Interviewer: How does a nanobody grip a surface that mixes greasy side chains, exposed backbone and acidic groups? That is the problem at this site on a HicB-like antitoxin domain-containing protein from Lactobacillaceae.

The target sequence: MSKTKIVVYPAVFIQDIETQTFTIIFPDIPSAISQADTLGDALVNAEEVLGLMLYDEAALPTPSSAEKVQQAYPHDRVQLVAVDLIKAAKTVTKPLVKKNTTIPADLAREASERGINFSAVLTQALKRELEKA

The starting nanobody: QLQLQESGPGLVKPSETLSLTCTVSGGSVLSKRAALGWIRQPPGKGLEWIGHILYIRRTIYNPSLENRVTISVDTSKNQFSLKLSSVTAADTAVYYCARQDYGGKGLDHRGQGTLVTVSS

In silico complex, binder last:
């Protein structure tokens, strides 16, 4: 019932000097790449992409040591990232679709200022509409 | 619409250098939201990432190939390239160029692929 499958890999957080954004890579999983505007979001996105790349892999790559990776990337932040592959698999099985839409500009600005999650609100509104008759 | 097209020789002799070019249309070859990469699929096997290049021109290679691989970009031609040195028959594969959006699984933006055979 509370099954987990925790895996841990070193990640390299590469900061672009010009934009201050972070690109996250995993030396052991070359296809696992993500990006974020802040370090906090980078840590969250690193876990997400690690799970996305590995949740359905039968043979997992052997993790490199963080120390060896740091030696290869001496000027970047290197940090271990963990993910629960059972949880990641549950997240991936609910695929999301991008839909472009247009809303009044004043409404969009006010909602953004209040930190409203547009996707979450739209999802709930669609669920309500689909439950009608 | 973003499109990627591989080009280069389909036959390469052992010990020589495999060289491919990917031409990007419908968008810029470099993007702050994606990495550019090369993937291959040997006959009867799964996809294998070769490497990628980031917007800041940092290259990340598959460790098993890193001694032999170079990926570069030419923004004036809107192209990026792959060089794989010292090839053997094990390097025979269909080669794809791809754009991997950050946080995604990749393959949404890839070329049709080009077969490269390593043979005498």
């Amino acid at each position: 019932m509370s099954k987990t499958k925790i895996v841990v890999y070193p990640a390299v957080f590469i900061q672009d000097i010009e934009t201050q954004t972070f690109t996250i890579i995993f030396p052991d999983i070359p296809s696992a790449i993500s990006q974020a505007d802040t370090l906090g979001d980078a840590l969250v996105n690193a876990e997400e992409v690690l799970g996305l790349m590995l949740y359905d892999e039968a043979a997992l790559p052997t993790p490199s040591s963080a120390e060896k990776v740091q030696q290869a990337y001496p000027h970047d932040r290197v940090q271990l990232v963990a993910v629960d592959l059972i949880k990641a698999a549950k997240t991936v099985t609910k695929p999301l679709v991008k839909k472009n839409t247009t809303i009044p500009a004043d409404l969009a600005r006010e909602a953004s200022e209040r930190g409203i999650n547009f996707s979450a609100v739209l999802t709930q509104a669609l669920k309500r509409e689909l439950e009608k008759a | 619409q973003l499109q990627l097209q591989e080009s280069g020789p389909g036959l390469v002799k052992p010990s020589e250098t495999l060289s491919l070019t990917c031409t990007v249309s419908g968008g810029s070859v470099l993007s702050k939201r994606a990495a550019l990469g090369w993937i291959r699929q040997p006959p009867g096997k799964g996809l294998e990432w070769i490497g990628h290049i980031l917007y800041i021109r940092r290259t990340i290679y598959n460790p098993s190939l890193e001694n032999r691989v170079t990926i570069s970009v030419d923004t004036s031609k809107n192209q990026f390239s792959l060089k794989l040195s010292s090839v053997t028959a094990a390097d025979t594969a269909v080669y794809y160029c791809a754009r991997q959006d950050y946080g995604g699984k990749g393959l949404d933006h890839r070329g049709q692929g080009t077969l490269v055979t390593v043979s005498s």

Designer: Every structure and outcome here is computed, and none is measured. Numbering runs sequentially along each chain, with no antibody scheme. Each round mutates the best binder so far, called the reference.

Interviewer: How does R33->S in CDR1 affect the binder?

Designer: It probably matches the reference, so R33 stays. Arginine only grazes target Q35 and serine makes no lasting contact, so there seems little to lose.

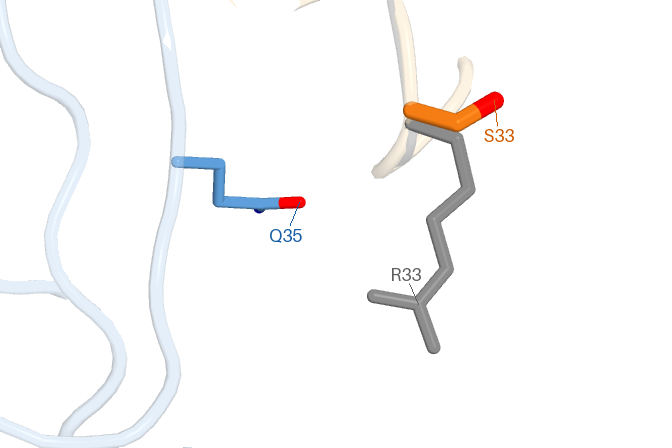
R33->S near target Q35, with the old side chain gray, the new one orange and target residues blue. In every panel, a dashed line is a polar contact in that particular model; the description keeps to bonds found in a majority of the models.

Interviewer: Where does R58->Y in CDR2 rank?

Designer: Below the reference, by prediction. Arginine lies against target I14 and forms a salt bridge with target D76. Neutral tyrosine cannot pair charges, a plausible cause, though this variant cannot be placed reliably.

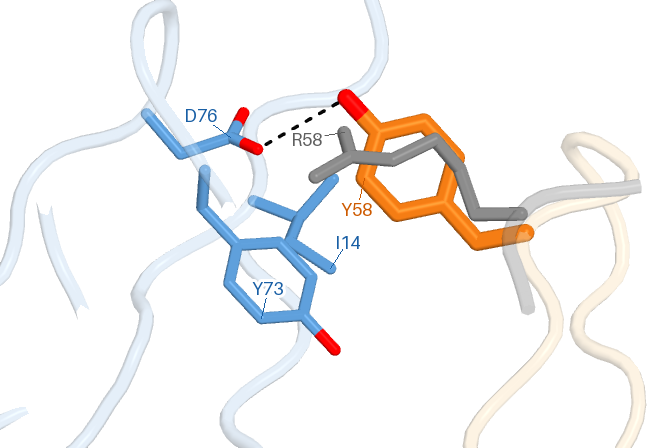
R58->Y with target I14, Y73 and D76.

Interviewer: Can R58->K out-bind the reference?

Designer: No, it is predicted to fall short, again with an uncertain pose. Lysine is also positive, so arginine's reach and flat guanidinium group may matter for meeting target I14 and D76 together. R58 stays.

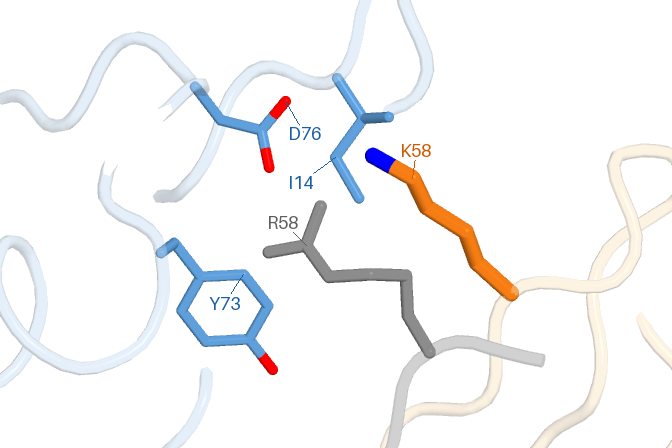
R58->K with target I14, Y73 and D76.

Interviewer: What does G104->K in CDR3 do?

Designer: It probably outperforms the reference, and is carried forward. Lysine, like glycine, only brushes target L52 and M53. Binder I60 gains contact with target Y73, while binder H52 loses its hydrogen bond to the backbone of target P30. These changes don't clearly explain the gain.

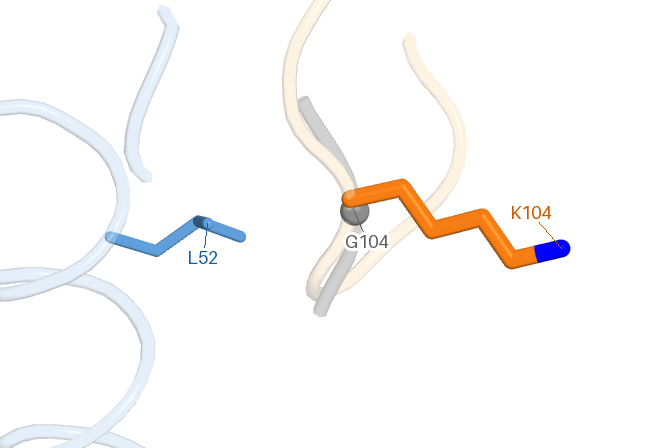
G104->K beside target L52.

Interviewer: How should Y102->N be ranked?

Designer: Far below the reference in predicted binding. Tyrosine rests along the target strand at I33, S34 and Q35. Small, polar asparagine probably cannot replace that broad ring, although there is no dependable pose to inspect.

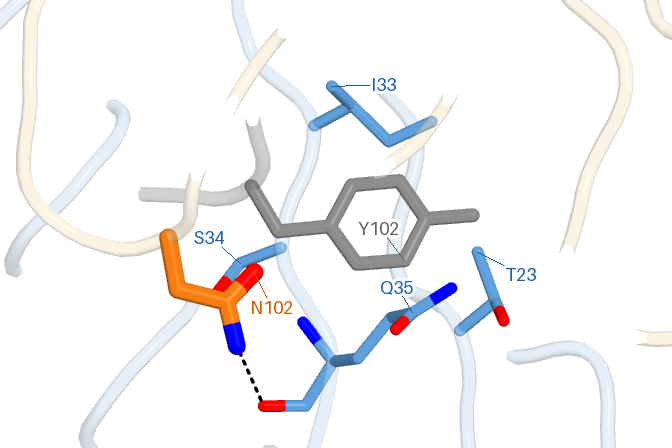
Y102->N with target T23, I33, S34 and Q35.

Interviewer: Can H52->M/Y102->W beat the reference?

Designer: No, it is expected to bind less well. Methionine still touches target P30 and I33, and tryptophan covers the same strand as tyrosine. Binder K105 gains bonds to target M53 and E57, but binder K32 loses its backbone hydrogen bond to target Q35, and binder I60 leaves target Y73. Neither mutation can be blamed alone.

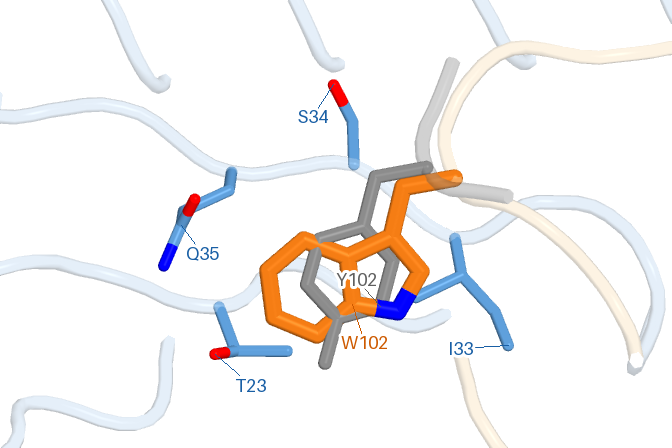
Y102->W with target T23, I33, S34 and Q35.

Interviewer: How does G103->T compare?

Designer: It probably underperforms the reference. Glycine makes a backbone-to-backbone hydrogen bond with target I33, whereas threonine loses it and only skims target L52. The bond from binder K32 to target Q35 also goes. A side chain branched so near the backbone may hinder close approach to the strand.

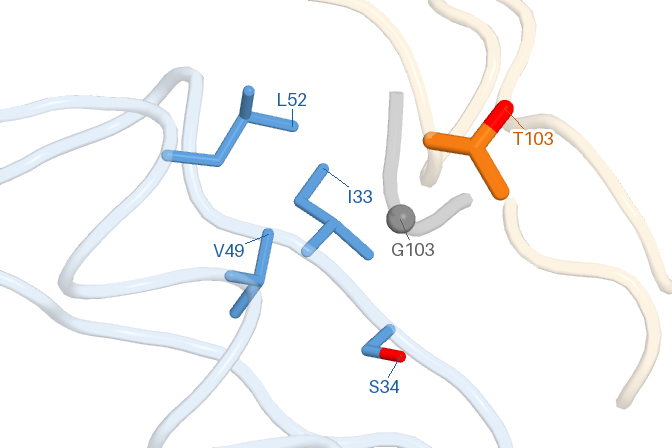
G103->T with target I33, S34, V49 and L52.

Interviewer: Where would you place Y102->F?

Designer: Level with the reference, as modelled, so tyrosine stays. Phenylalanine keeps the contacts with target I33, S34 and Q35, suggesting that the ring suffices in this background. Elsewhere, binder Y55 gains a hydrogen bond to target D16, and binder I60 loses target Y73.

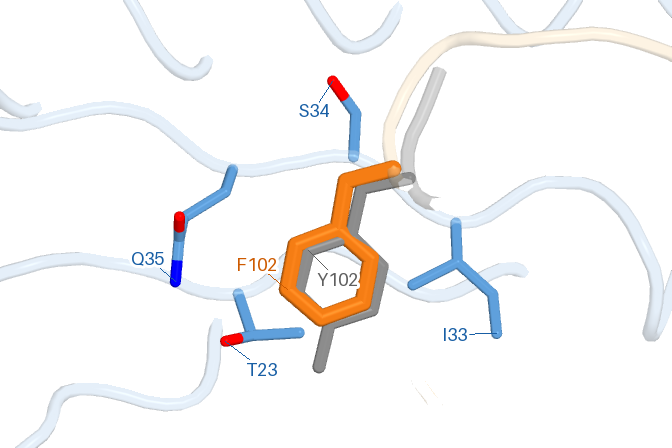
Y102->F with target T23, I33, S34 and Q35.

Interviewer: Can L54->W in CDR2 bind more tightly?

Designer: No, the prediction is weaker binding. Leucine touches target T23, and tryptophan reaches target I14 and I25 as well. But the pose shifts, separating binder W49 from target P30 and binder I56 from target D16. The extra bulk may cost its neighbours more than it contributes.

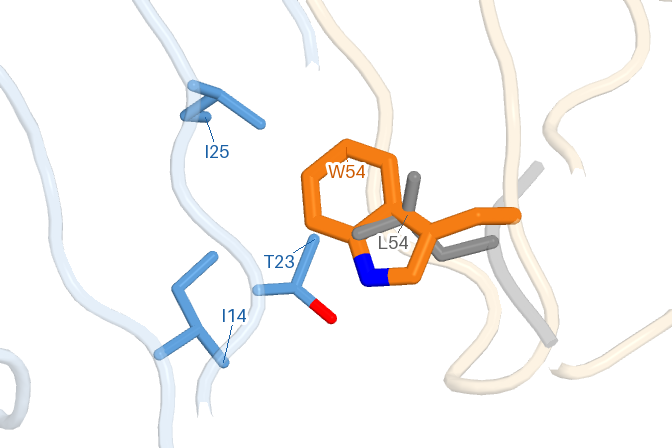
L54->W with target I14, T23 and I25.

Interviewer: What is the effect of Y55->H in the same loop?

Designer: It probably beats the reference, and takes its place. Tyrosine has no persistent target contact, while histidine hydrogen-bonds to target Q35. The smaller ring may put a polar atom where the glutamine amide can use it.

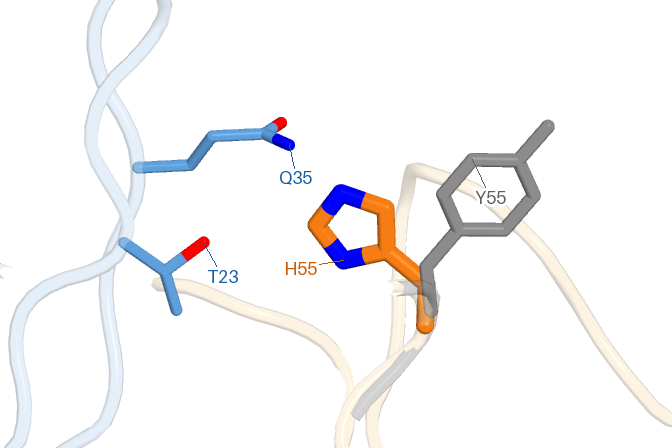
Y55->H with target T23 and Q35.

Interviewer: How does L107->F rank?

Designer: Level with the reference in the predictions, so L107 stays. Neither side chain settles against the target, which probably leaves the larger hydrophobic surface nothing to cover.

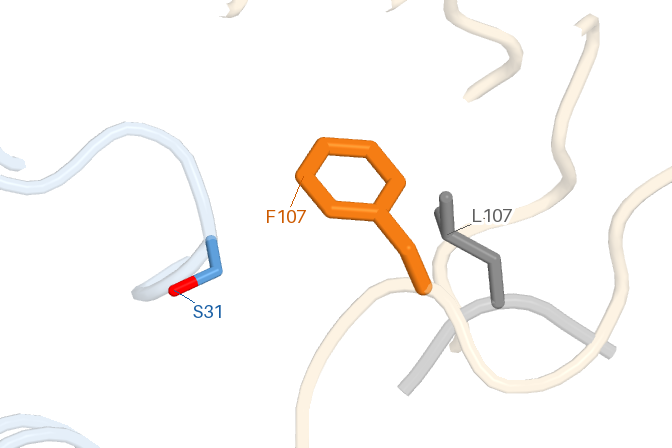
L107->F with target S31.

Interviewer: Can R58->H/G103->N out-bind the reference?

Designer: No, its computed binding falls short. Histidine trades target I14 and the D76 salt bridge for packing and a hydrogen bond with target Y73. Asparagine keeps the backbone bond to target I33 and adds a hydrogen bond to target S34, but binder K32, L54 and I56 lose their earlier contacts. Losing arginine is a plausible cause given the other replacements there, though this round cannot separate the mutations.

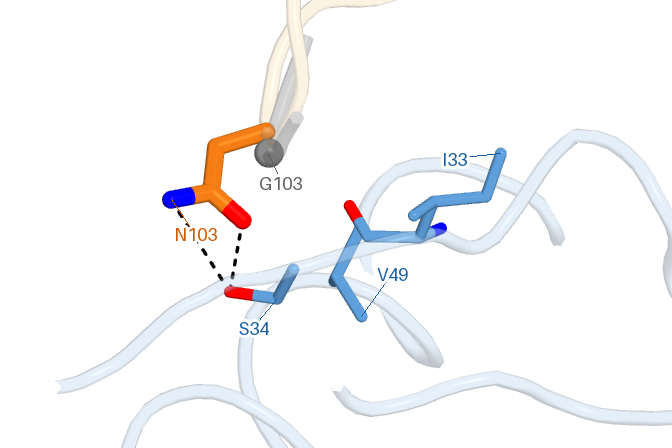
G103->N with target I33, S34 and V49.

Interviewer: How does R33->H/D101->L affect things?

Designer: It probably outperforms the reference, and both mutations are kept. Histidine lightly touches target Q35, where arginine has no stable contact, and leucine gives up aspartate's faint contact with target I33. Binder Q100 gains a hydrogen bond to the backbone of target S31, while binder H52 leaves target P30 and binder I60 leaves target Y73. The benefit may be indirect, through how CDR3 sits, and neither mutation can claim it alone.

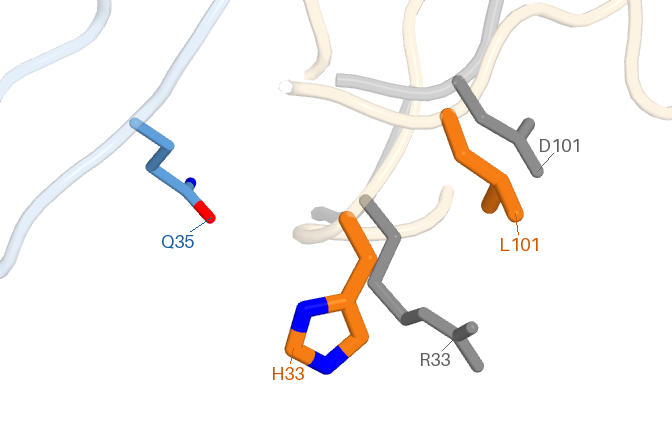
R33->H/D101->L with target Q35.

Interviewer: Where does Y102->F rank in this background?

Designer: Far below the reference, the predictions say. Both rings lie along target I33, S34 and Q35, and binder H52 even regains target P30, so the contacts don't explain the drop. The earlier tie evidently doesn't carry over once other positions have changed.

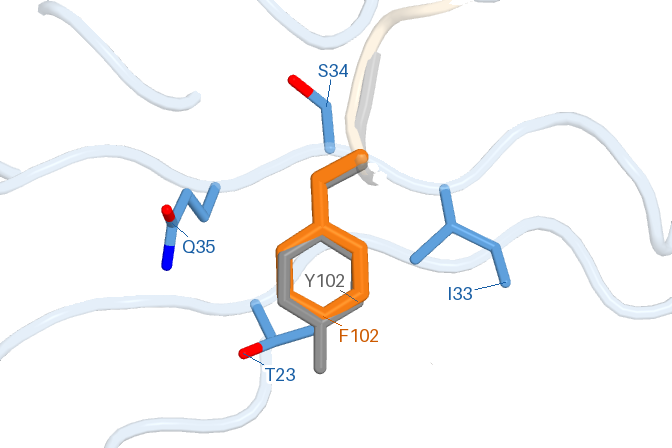
Y102->F with target T23, I33, S34 and Q35, the old binder laid onto the new pose.

Interviewer: Can A35->F/Y102->T surpass the reference?

Designer: No, it is predicted to trail. Alanine hardly reaches target I33, whereas phenylalanine presses against target S31 and I33. Threonine keeps tyrosine's partners, but binder K32 loses its bond to target Q35 and binder L54 loses target T23. Removing tyrosine may be the cost, though its share is not isolated.

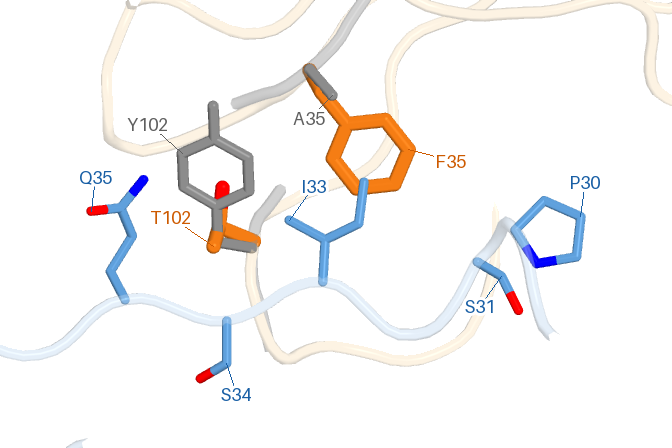
A35->F/Y102->T with target P30, S31, I33, S34 and Q35, the old binder laid onto the new pose.

Interviewer: What does K105->H do to binding?

Designer: It probably underperforms the reference. Both side chains lean on the target helix at L52 and M53, but only lysine forms a salt bridge with target D56. Histidine, shorter and mostly neutral, seems to do only the packing half of the job.

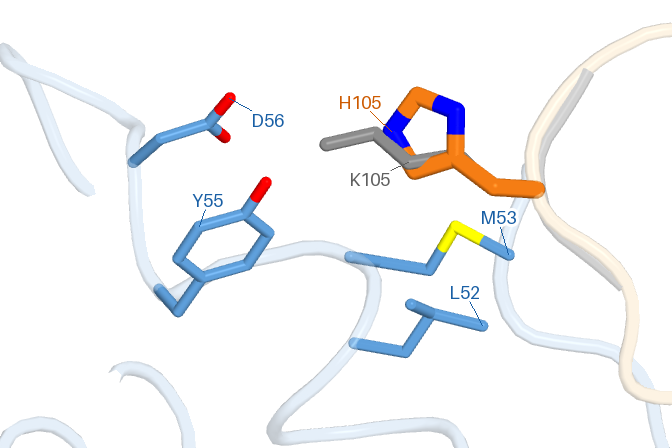
K105->H with target L52, M53, Y55 and D56.

Interviewer: How should Q100->F be ranked?

Designer: Below the reference in modelled binding. Glutamine sits against target S31 and hydrogen-bonds to its backbone. Phenylalanine's side chain cannot donate that bond and finds no lasting contact, which probably explains the loss.

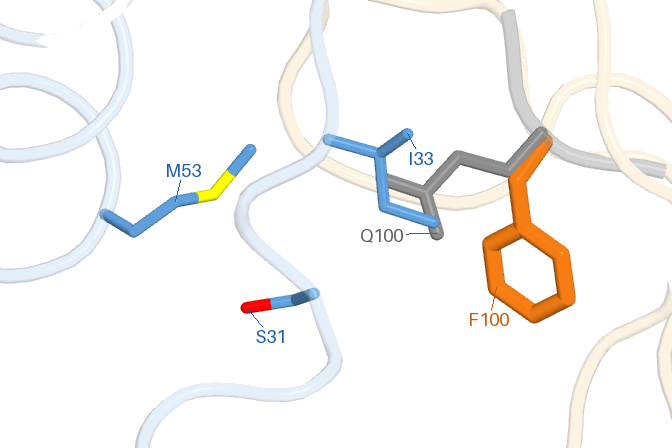
Q100->F with target S31, I33 and M53.

Interviewer: Which design is best overall?

Designer: The one carrying R33->H/Y55->H/D101->L/G104->K. It is predicted to bind far better than the start, with a confidently modelled interface.

Its sequence: QLQLQESGPGLVKPSETLSLTCTVSGGSVLSKHAALGWIRQPPGKGLEWIGHILHIRRTIYNPSLENRVTISVDTSKNQFSLKLSSVTAADTAVYYCARQLYGKKGLDHRGQGTLVTVSS

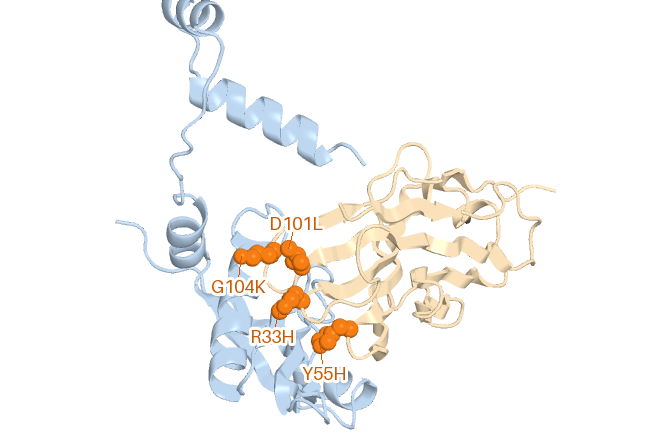
The whole final complex, target pale blue and binder pale orange, with side chains that differ from the start as orange spheres.

Interviewer: What does this target want from a binder?

Designer: The predictions favor a CDR3 fitted closely to the target strand, with tyrosine at binder 102 over target I33 to Q35 and glycine at 103 pairing with the backbone. Glutamine at binder 100 bonds to target S31, and binder K32 adds a backbone bond to target Q35. Long positive side chains, binder R58 and K105, cover hydrophobic patches while reaching target D76 and D56, respectively. Binder W49, L54, I56 and I60 supply further nonpolar contact.

They also favor binder H55, K104 and the H33/L101 pair, although none makes a firm contact in the final model. They argue against removing either salt bridge, or putting tryptophan at binder 54, threonine at 103 or phenylalanine at 100. Binder Y102 is best kept, since even phenylalanine matches it in only one of two backgrounds.